Scientist: The target is the acid-sensing response regulator EvgA: MNAIIIDDHPLARIAIRNLLDSNGITVAAELNSGAHAVQTAESMQPDLLIVDVDIPELSGIEVLEQLRKRRYQGTIIIISAKNELFYGKRSADCGANGFVSKKEGMNNILAAIDAANNGYSYFPFSLERFCTHGITDQDRLDTLSTQEMKVFRYILSGVDYTTIGSKMNISNKTVSTYKVRLMDKLGCSTLLELYDFAQRNKIG

The starting binder is: SRIRGRIEEERNANGNPYPELRIRDLLDPSRPLTVVRPQSDGPVTPEDRRAFRELARRIVPIVERARRERDAADASQ

The predicted pose of the binder on its target:
Amino acid sequence: MNAIIIDDHPLARIAIRNLLDSNGITVAAELNSGAHAVQTAESMQPDLLIVDVDIPELSGIEVLEQLRKRRYQGTIIIISAKNELFYGKRSADCGANGFVSKKEGMNNILAAIDAANNGYSYFPFSLERFCTHGITDQDRLDTLSTQEMKVFRYILSGVDYTTIGSKMNISNKTVSTYKVRLMDKLGCSTLLELYDFAQRNKIG
Amino acid sequence: SRIRGRIEEERNANGNPYPELRIRDLLDPSRPLTVVRPQSDGPVTPEDRRAFRELARRIVPIVERARRERDAADASQ
Repeated sequence: MNAIIIDDHPLARIAIRNLLDSNGITVAAELNSGAHAVQTAESMQPDLLIVDVDIPELSGIEVLEQLRKRRYQGTIIIISAKNELFYGKRSADCGANGFVSKKEGMNNILAAIDAANNGYSYFPFSLERFCTHGITDQDRLDTLSTQEMKVFRYILSGVDYTTIGSKMNISNKTVSTYKVRLMDKLGCSTLLELYDFAQRNKIG
Repeated sequence: SRIRGRIEEERNANGNPYPELRIRDLLDPSRPLTVVRPQSDGPVTPEDRRAFRELARRIVPIVERARRERDAADASQ
């Protein structure tokens, strides 16, 4: 069984590598960003991917989505240090085999791998609902990147997308990507819903 | 705390049942652990239940240790 680890924190990568090595799992590659994750997985055909959500270039969720679109059938375990309920749901919806919070200890990765090897999905919640305490508006806001929050504020100010791109020194395509991501994270399908979200949370 | 696996039926978006095998901490229901087998392979058989109990036997000690270590670390702050 061979694995790829994708995490931009060197100490986390070392800890995960040591855990896998001690359990007879060969670490074939380590990546510190999502930039080449899809290409590396297609080239190496690993049995297992352990992917942190918060990585540069492509997020761990975007890596997961692209690999499943390309019919990669290996085991994908998503890990995250925060926002566990939100990213646990997203991981399940996007076809991950499991989700592990970094806060619960790295040994839970072994439990998730064992479950996946037996044909099970490993999640810290019921798939029929997303935890009884719910995902709050603040939980959702905490998932936004700095760039996504900037785009959010510009949209609320009525700035058109071309002008947003000029002000942020990015392309219109990149502005559109940030808009799609932020609306998905905030649970908004329309601009009206986005303005309503902003008003009830006093974001301006 | 004591963790026990059980079979719970879950429904998909079309309302059809999904057999779900869960491991729960019966003394701390605020910390559920869910290990899910989607119904893509048909109904849960006696062999599936045996395999699940064996998996739970391996997983439960790992989860309990991780929770104790996190709880100890939080208390030391």

Colleague: All structures here are modeled, and all binding outcomes are predicted from them rather than measured.

Scientist: What does the binder change P32Y do?

Colleague: Pro32 is a loop residue with no assignable contacts, since the starting binder has no reliable placement on the target. The change is computed to be unfavorable and is dropped. The variant cannot be placed either, so contacts offer no explanation.

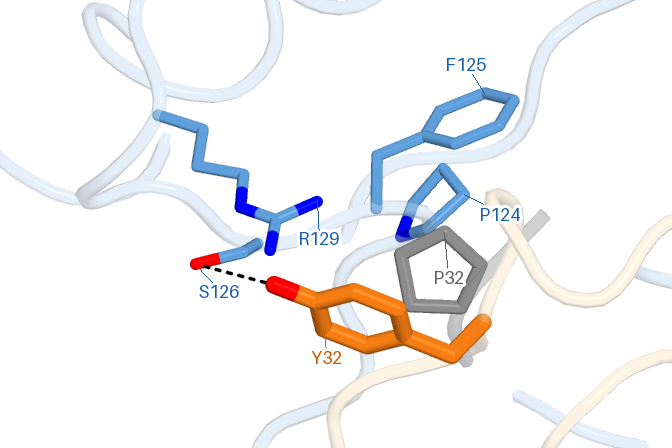
P32Y near target Pro124, Phe125, Ser126 and Arg129, with the old side chain gray, the new one orange and target residues blue. The close-ups each come from a single predicted structure, whose polar contacts are dashed; the discussion ignores those that don't recur across predictions.

Scientist: What about E10I in the first strand, with L33D in a loop?

Colleague: Neither old residue has a defined partner. The pair brings a large predicted gain and becomes the parent. The binder now docks, with Asp33 hydrogen bonding to target Phe125, backbone to backbone, while Ile10 makes no lasting contact. That bond does not require an aspartate side chain, and neither change can be credited alone.

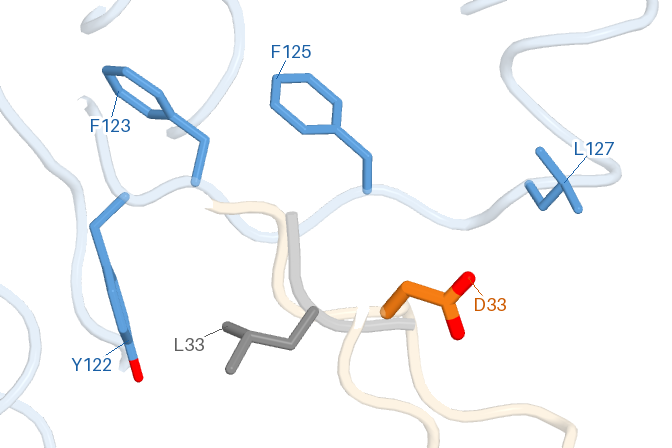
L33D with target Tyr122, Phe123, Phe125 and Leu127.

Scientist: And A66L, in the helix?

Colleague: Ala66 grazes target Glu104, Gly105, Asn107 and Asn108. Predicted affinity falls sharply, so alanine stays. Leucine presses against both asparagines, and binder Glu69 loses its hydrogen bond to target Asn107. The nonpolar bulk probably crowds this polar patch.

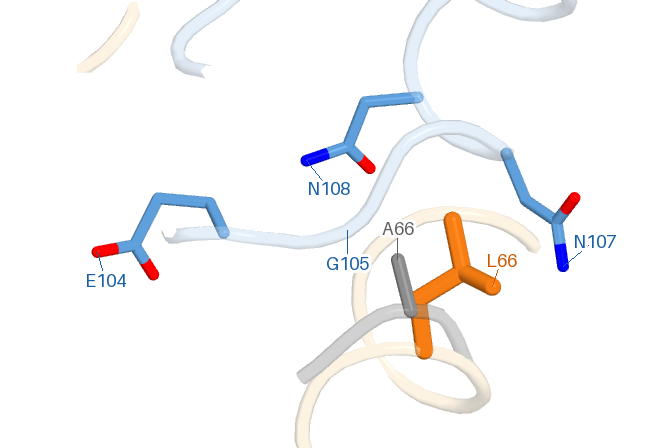
A66L with target Glu104, Gly105, Asn107 and Asn108.

Scientist: How does R67D fare, next door?

Colleague: Arg67 forms a salt bridge with target Glu104. Predicted binding is about the same, and the parent stands. Aspartate has no stable contact, and the backbone bond from binder Asp33 to target Phe125 also goes, suggesting that both interactions are dispensable.

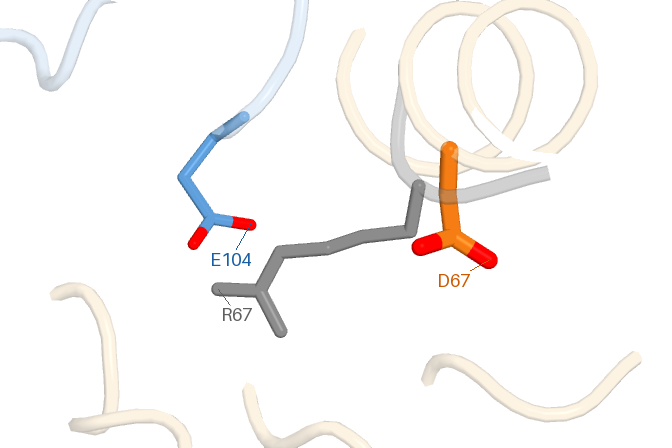
R67D with target Glu104.

Scientist: Suppose P38Y and I59F come together?

Colleague: Pro38, in the third strand, rests on target Tyr120, and helical Ile59 meets target Ala111 and Ala115. The pair is expected to hurt badly and is discarded. No reliable docking remains. Either aromatic ring might overfill a closely fitted site.

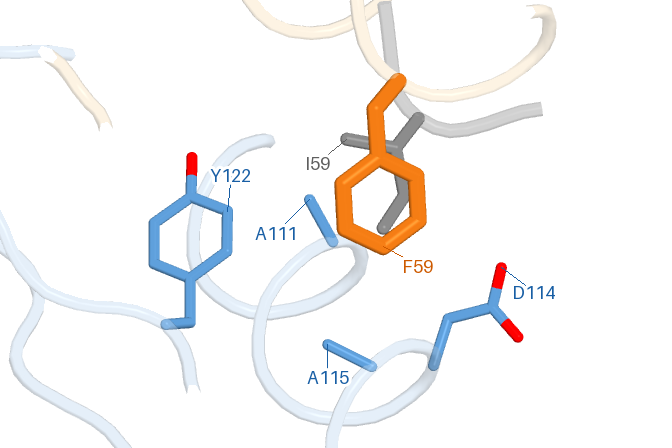
I59F with target Ala111, Asp114, Ala115 and Tyr122.

Scientist: What happens with A66K?

Colleague: This is again the helix alanine that brushes target Glu104, Gly105, Asn107 and Asn108. Lysine is predicted to diminish binding and is not kept. It lies against target Gly105 and Asn107, while binder Ile10 reaches target Arg129. Since leucine and lysine both lose ground, size is the likely problem.

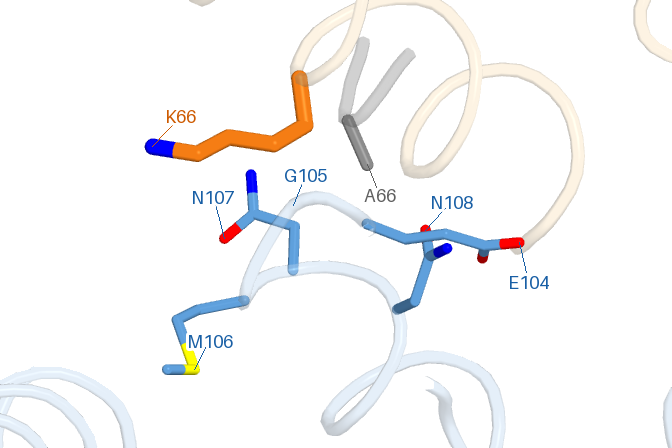
A66K with target Glu104, Gly105, Met106, Asn107 and Asn108.

Scientist: And the loop changes D33V and Q39P?

Colleague: Asp33 has its backbone bond to target Phe125. Gln39 hydrogen bonds to target Asn97 and the backbones of Gly119 and Tyr120, and also touches Ser121. The round is a large predicted loss, so the parent remains. Val33 meets target Tyr122, but Pro39 disengages. Binder Pro32 leaves target Leu85 and Pro124, and binder Val36 leaves target Tyr120. Proline lacks both glutamine's amide and a backbone NH, which could explain this, though D33V may contribute.

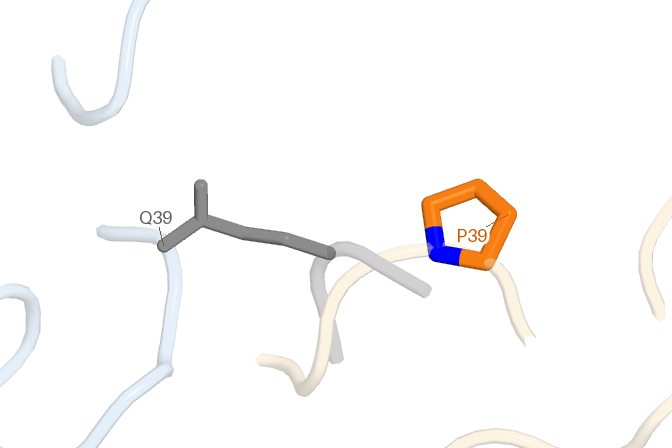
Q39P, with the old binder laid onto the new pose and no target residue close enough to draw.

Scientist: What does V36W do in the third strand?

Colleague: Val36 nestles against target Tyr120 and Tyr122. Tryptophan is computed to be strongly unfavorable, and valine is retained. The binder no longer finds a convincing position. Valine suits a strand, and the much larger indole probably cannot fit against the tyrosines.

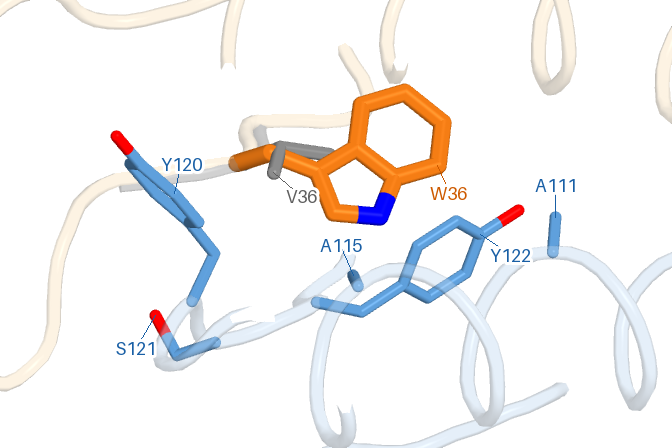
V36W laid onto the parent's pose, with target Ala111, Ala115, Tyr120, Ser121 and Tyr122.

Scientist: How about Q39N with I59E?

Colleague: Loop residue Gln39 bonds to target Asn97, Gly119 and Tyr120, while helical Ile59 covers target Ala111 and Ala115. Predicted affinity falls steeply, and both changes are dropped. The binder's placement becomes uncertain. Asparagine may be too short for those bonds, and glutamate may bury a charge against nonpolar surface, but this round cannot separate them.

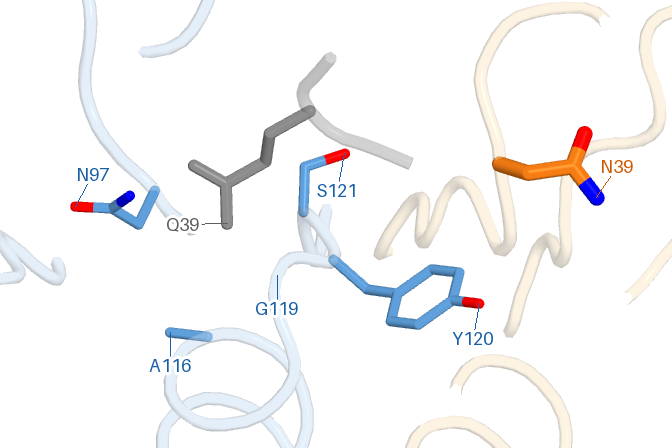
Q39N laid onto the parent's pose, with target Asn97, Ala116, Gly119, Tyr120 and Ser121.

Scientist: And P61A, in the helix?

Colleague: Pro61 has no consistent contact with the target. Alanine is predicted to boost binding and joins the parent. It makes no regular contact either, but neighboring Ile62 now touches target Leu110. Proline disrupts helical hydrogen bonding, so replacing it plausibly lets the helix sit better.

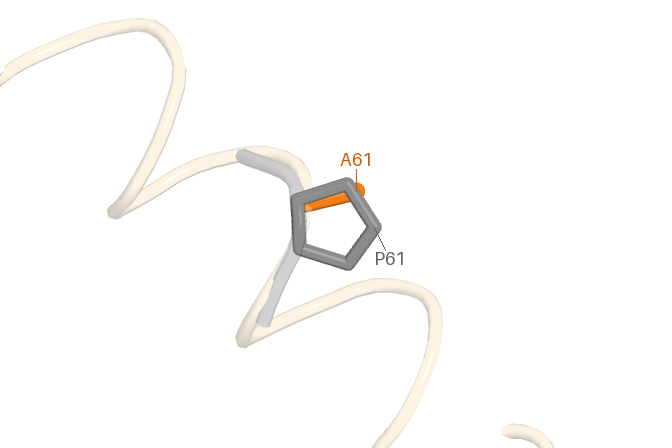
P61A, with the old binder laid onto the new pose and no target residue within drawing range.

Scientist: What comes of R2L?

Colleague: Arg2, in the N-terminal loop, has no steady target partner. The change is computed to be neutral and is left out. Leucine finds no partner either. Binder Pro32 gains contact with target Phe125, while binder Arg67 loses its salt bridge to target Glu104, which again looks optional.

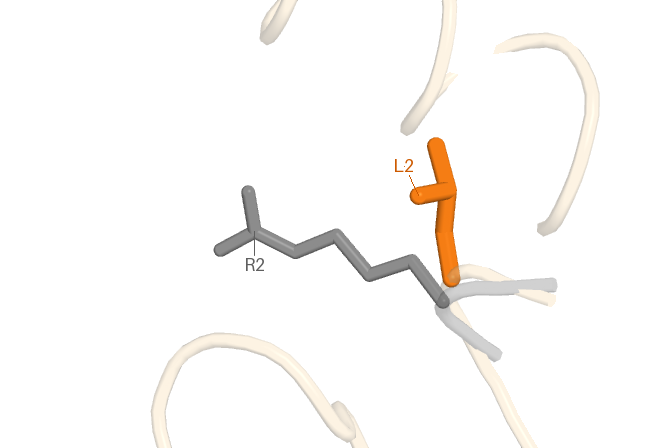
R2L, with no target residue near enough to show.

Scientist: What about N12F together with E20P?

Colleague: Asn12 and Glu20, in the first and second strands, do not consistently touch the target. The predicted loss is large, and the parent is unchanged. The variant has no dependable binding position. Proline may break the binder's sheet, or phenylalanine may disturb its fold; direct contacts do not explain it.

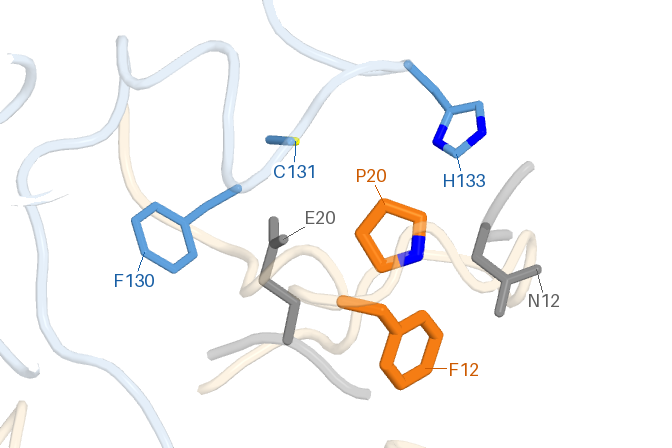
N12F and E20P laid onto the parent's pose, with target Phe130, Cys131 and His133.

Scientist: How does S30T turn out?

Colleague: Ser30 is a loop residue without a regular target contact. Predicted affinity holds about level, so serine stays. Threonine is equally unengaged, and its extra methyl group probably has nothing to press against.

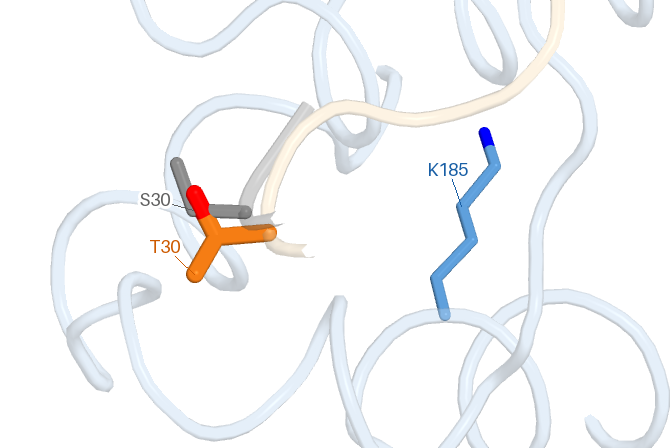
S30T with target Lys185.

Scientist: And I62L, in the helix?

Colleague: Ile62 sits against target Leu110 and Ala111. The change is expected to make little difference and is not adopted. Leucine keeps both contacts, and binder Ala66 settles against target Asn107. This patch seems to accept either nonpolar shape.

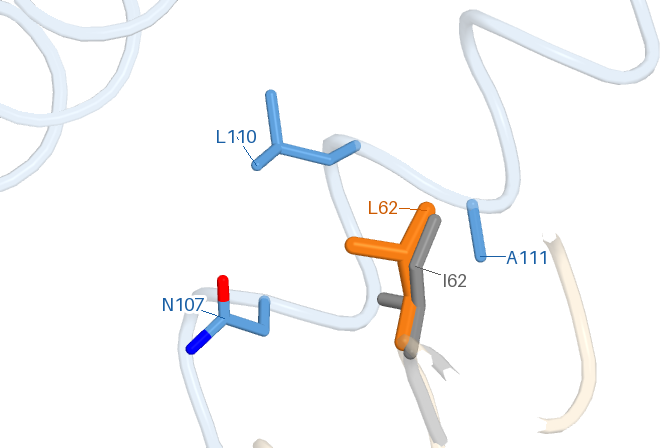
I62L with target Asn107, Leu110 and Ala111.

Scientist: What do R11V and R37M do?

Colleague: Arg11, in the first strand, has no lasting target contact. Arg37, in the third, bonds through its backbone to target Ser121. Predicted binding is essentially unchanged, so the parent stands. Val11 stays unengaged, while Met37 keeps those bonds and touches target Phe123, Ser126 and Leu127. Target Arg129 gains a salt bridge with binder Glu8 and contact with Ile10, and binder Tyr18 meets target Glu128, but binder Asp33 loses its backbone bond. Position 37 probably matters mainly through its backbone.

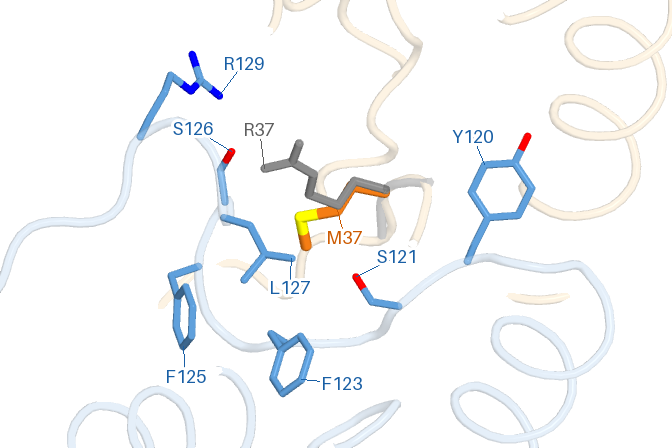
R37M with target residues including Ser121, Phe123, Ser126 and Leu127.

Scientist: Which design is best overall?

Colleague: The one carrying E10I, L33D and P61A, a large predicted gain over the start, with a confidently modeled interface: SRIRGRIEEIRNANGNPYPELRIRDLLDPSRPDTVVRPQSDGPVTPEDRRAFRELARRIVAIVERARRERDAADASQ

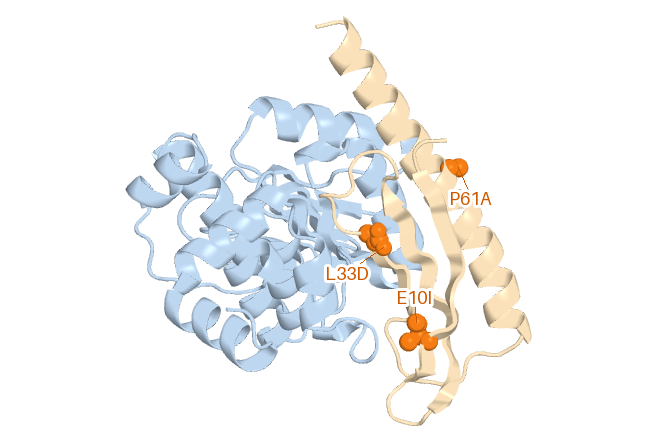
The final complex, with the target pale blue, the binder pale orange and side chains that differ from the start as orange spheres.

Scientist: So what does this target want from a binder?

Colleague: The predictions favor a strand that pairs with the target's backbone, joining binder Val35 and Arg37 to target Phe123 and Ser121. They favor compact Val36 against target Tyr120 and Tyr122, and probably Pro38 and hydrogen-bonding Gln39, though those two are changed only in pairs.

On the binder's helix, they favor nonpolar side chains: Phe52 and Leu55 on target Tyr120, Ile59 on Ala111 and Ala115, and isoleucine or leucine at 62 on Leu110. Alanine is preferred at binder positions 61 and 66, while the Arg67 salt bridge appears optional. They disfavor bulk at 36 and 66 and, less certainly, an aromatic or acidic residue at 59 or proline at 20 or 39.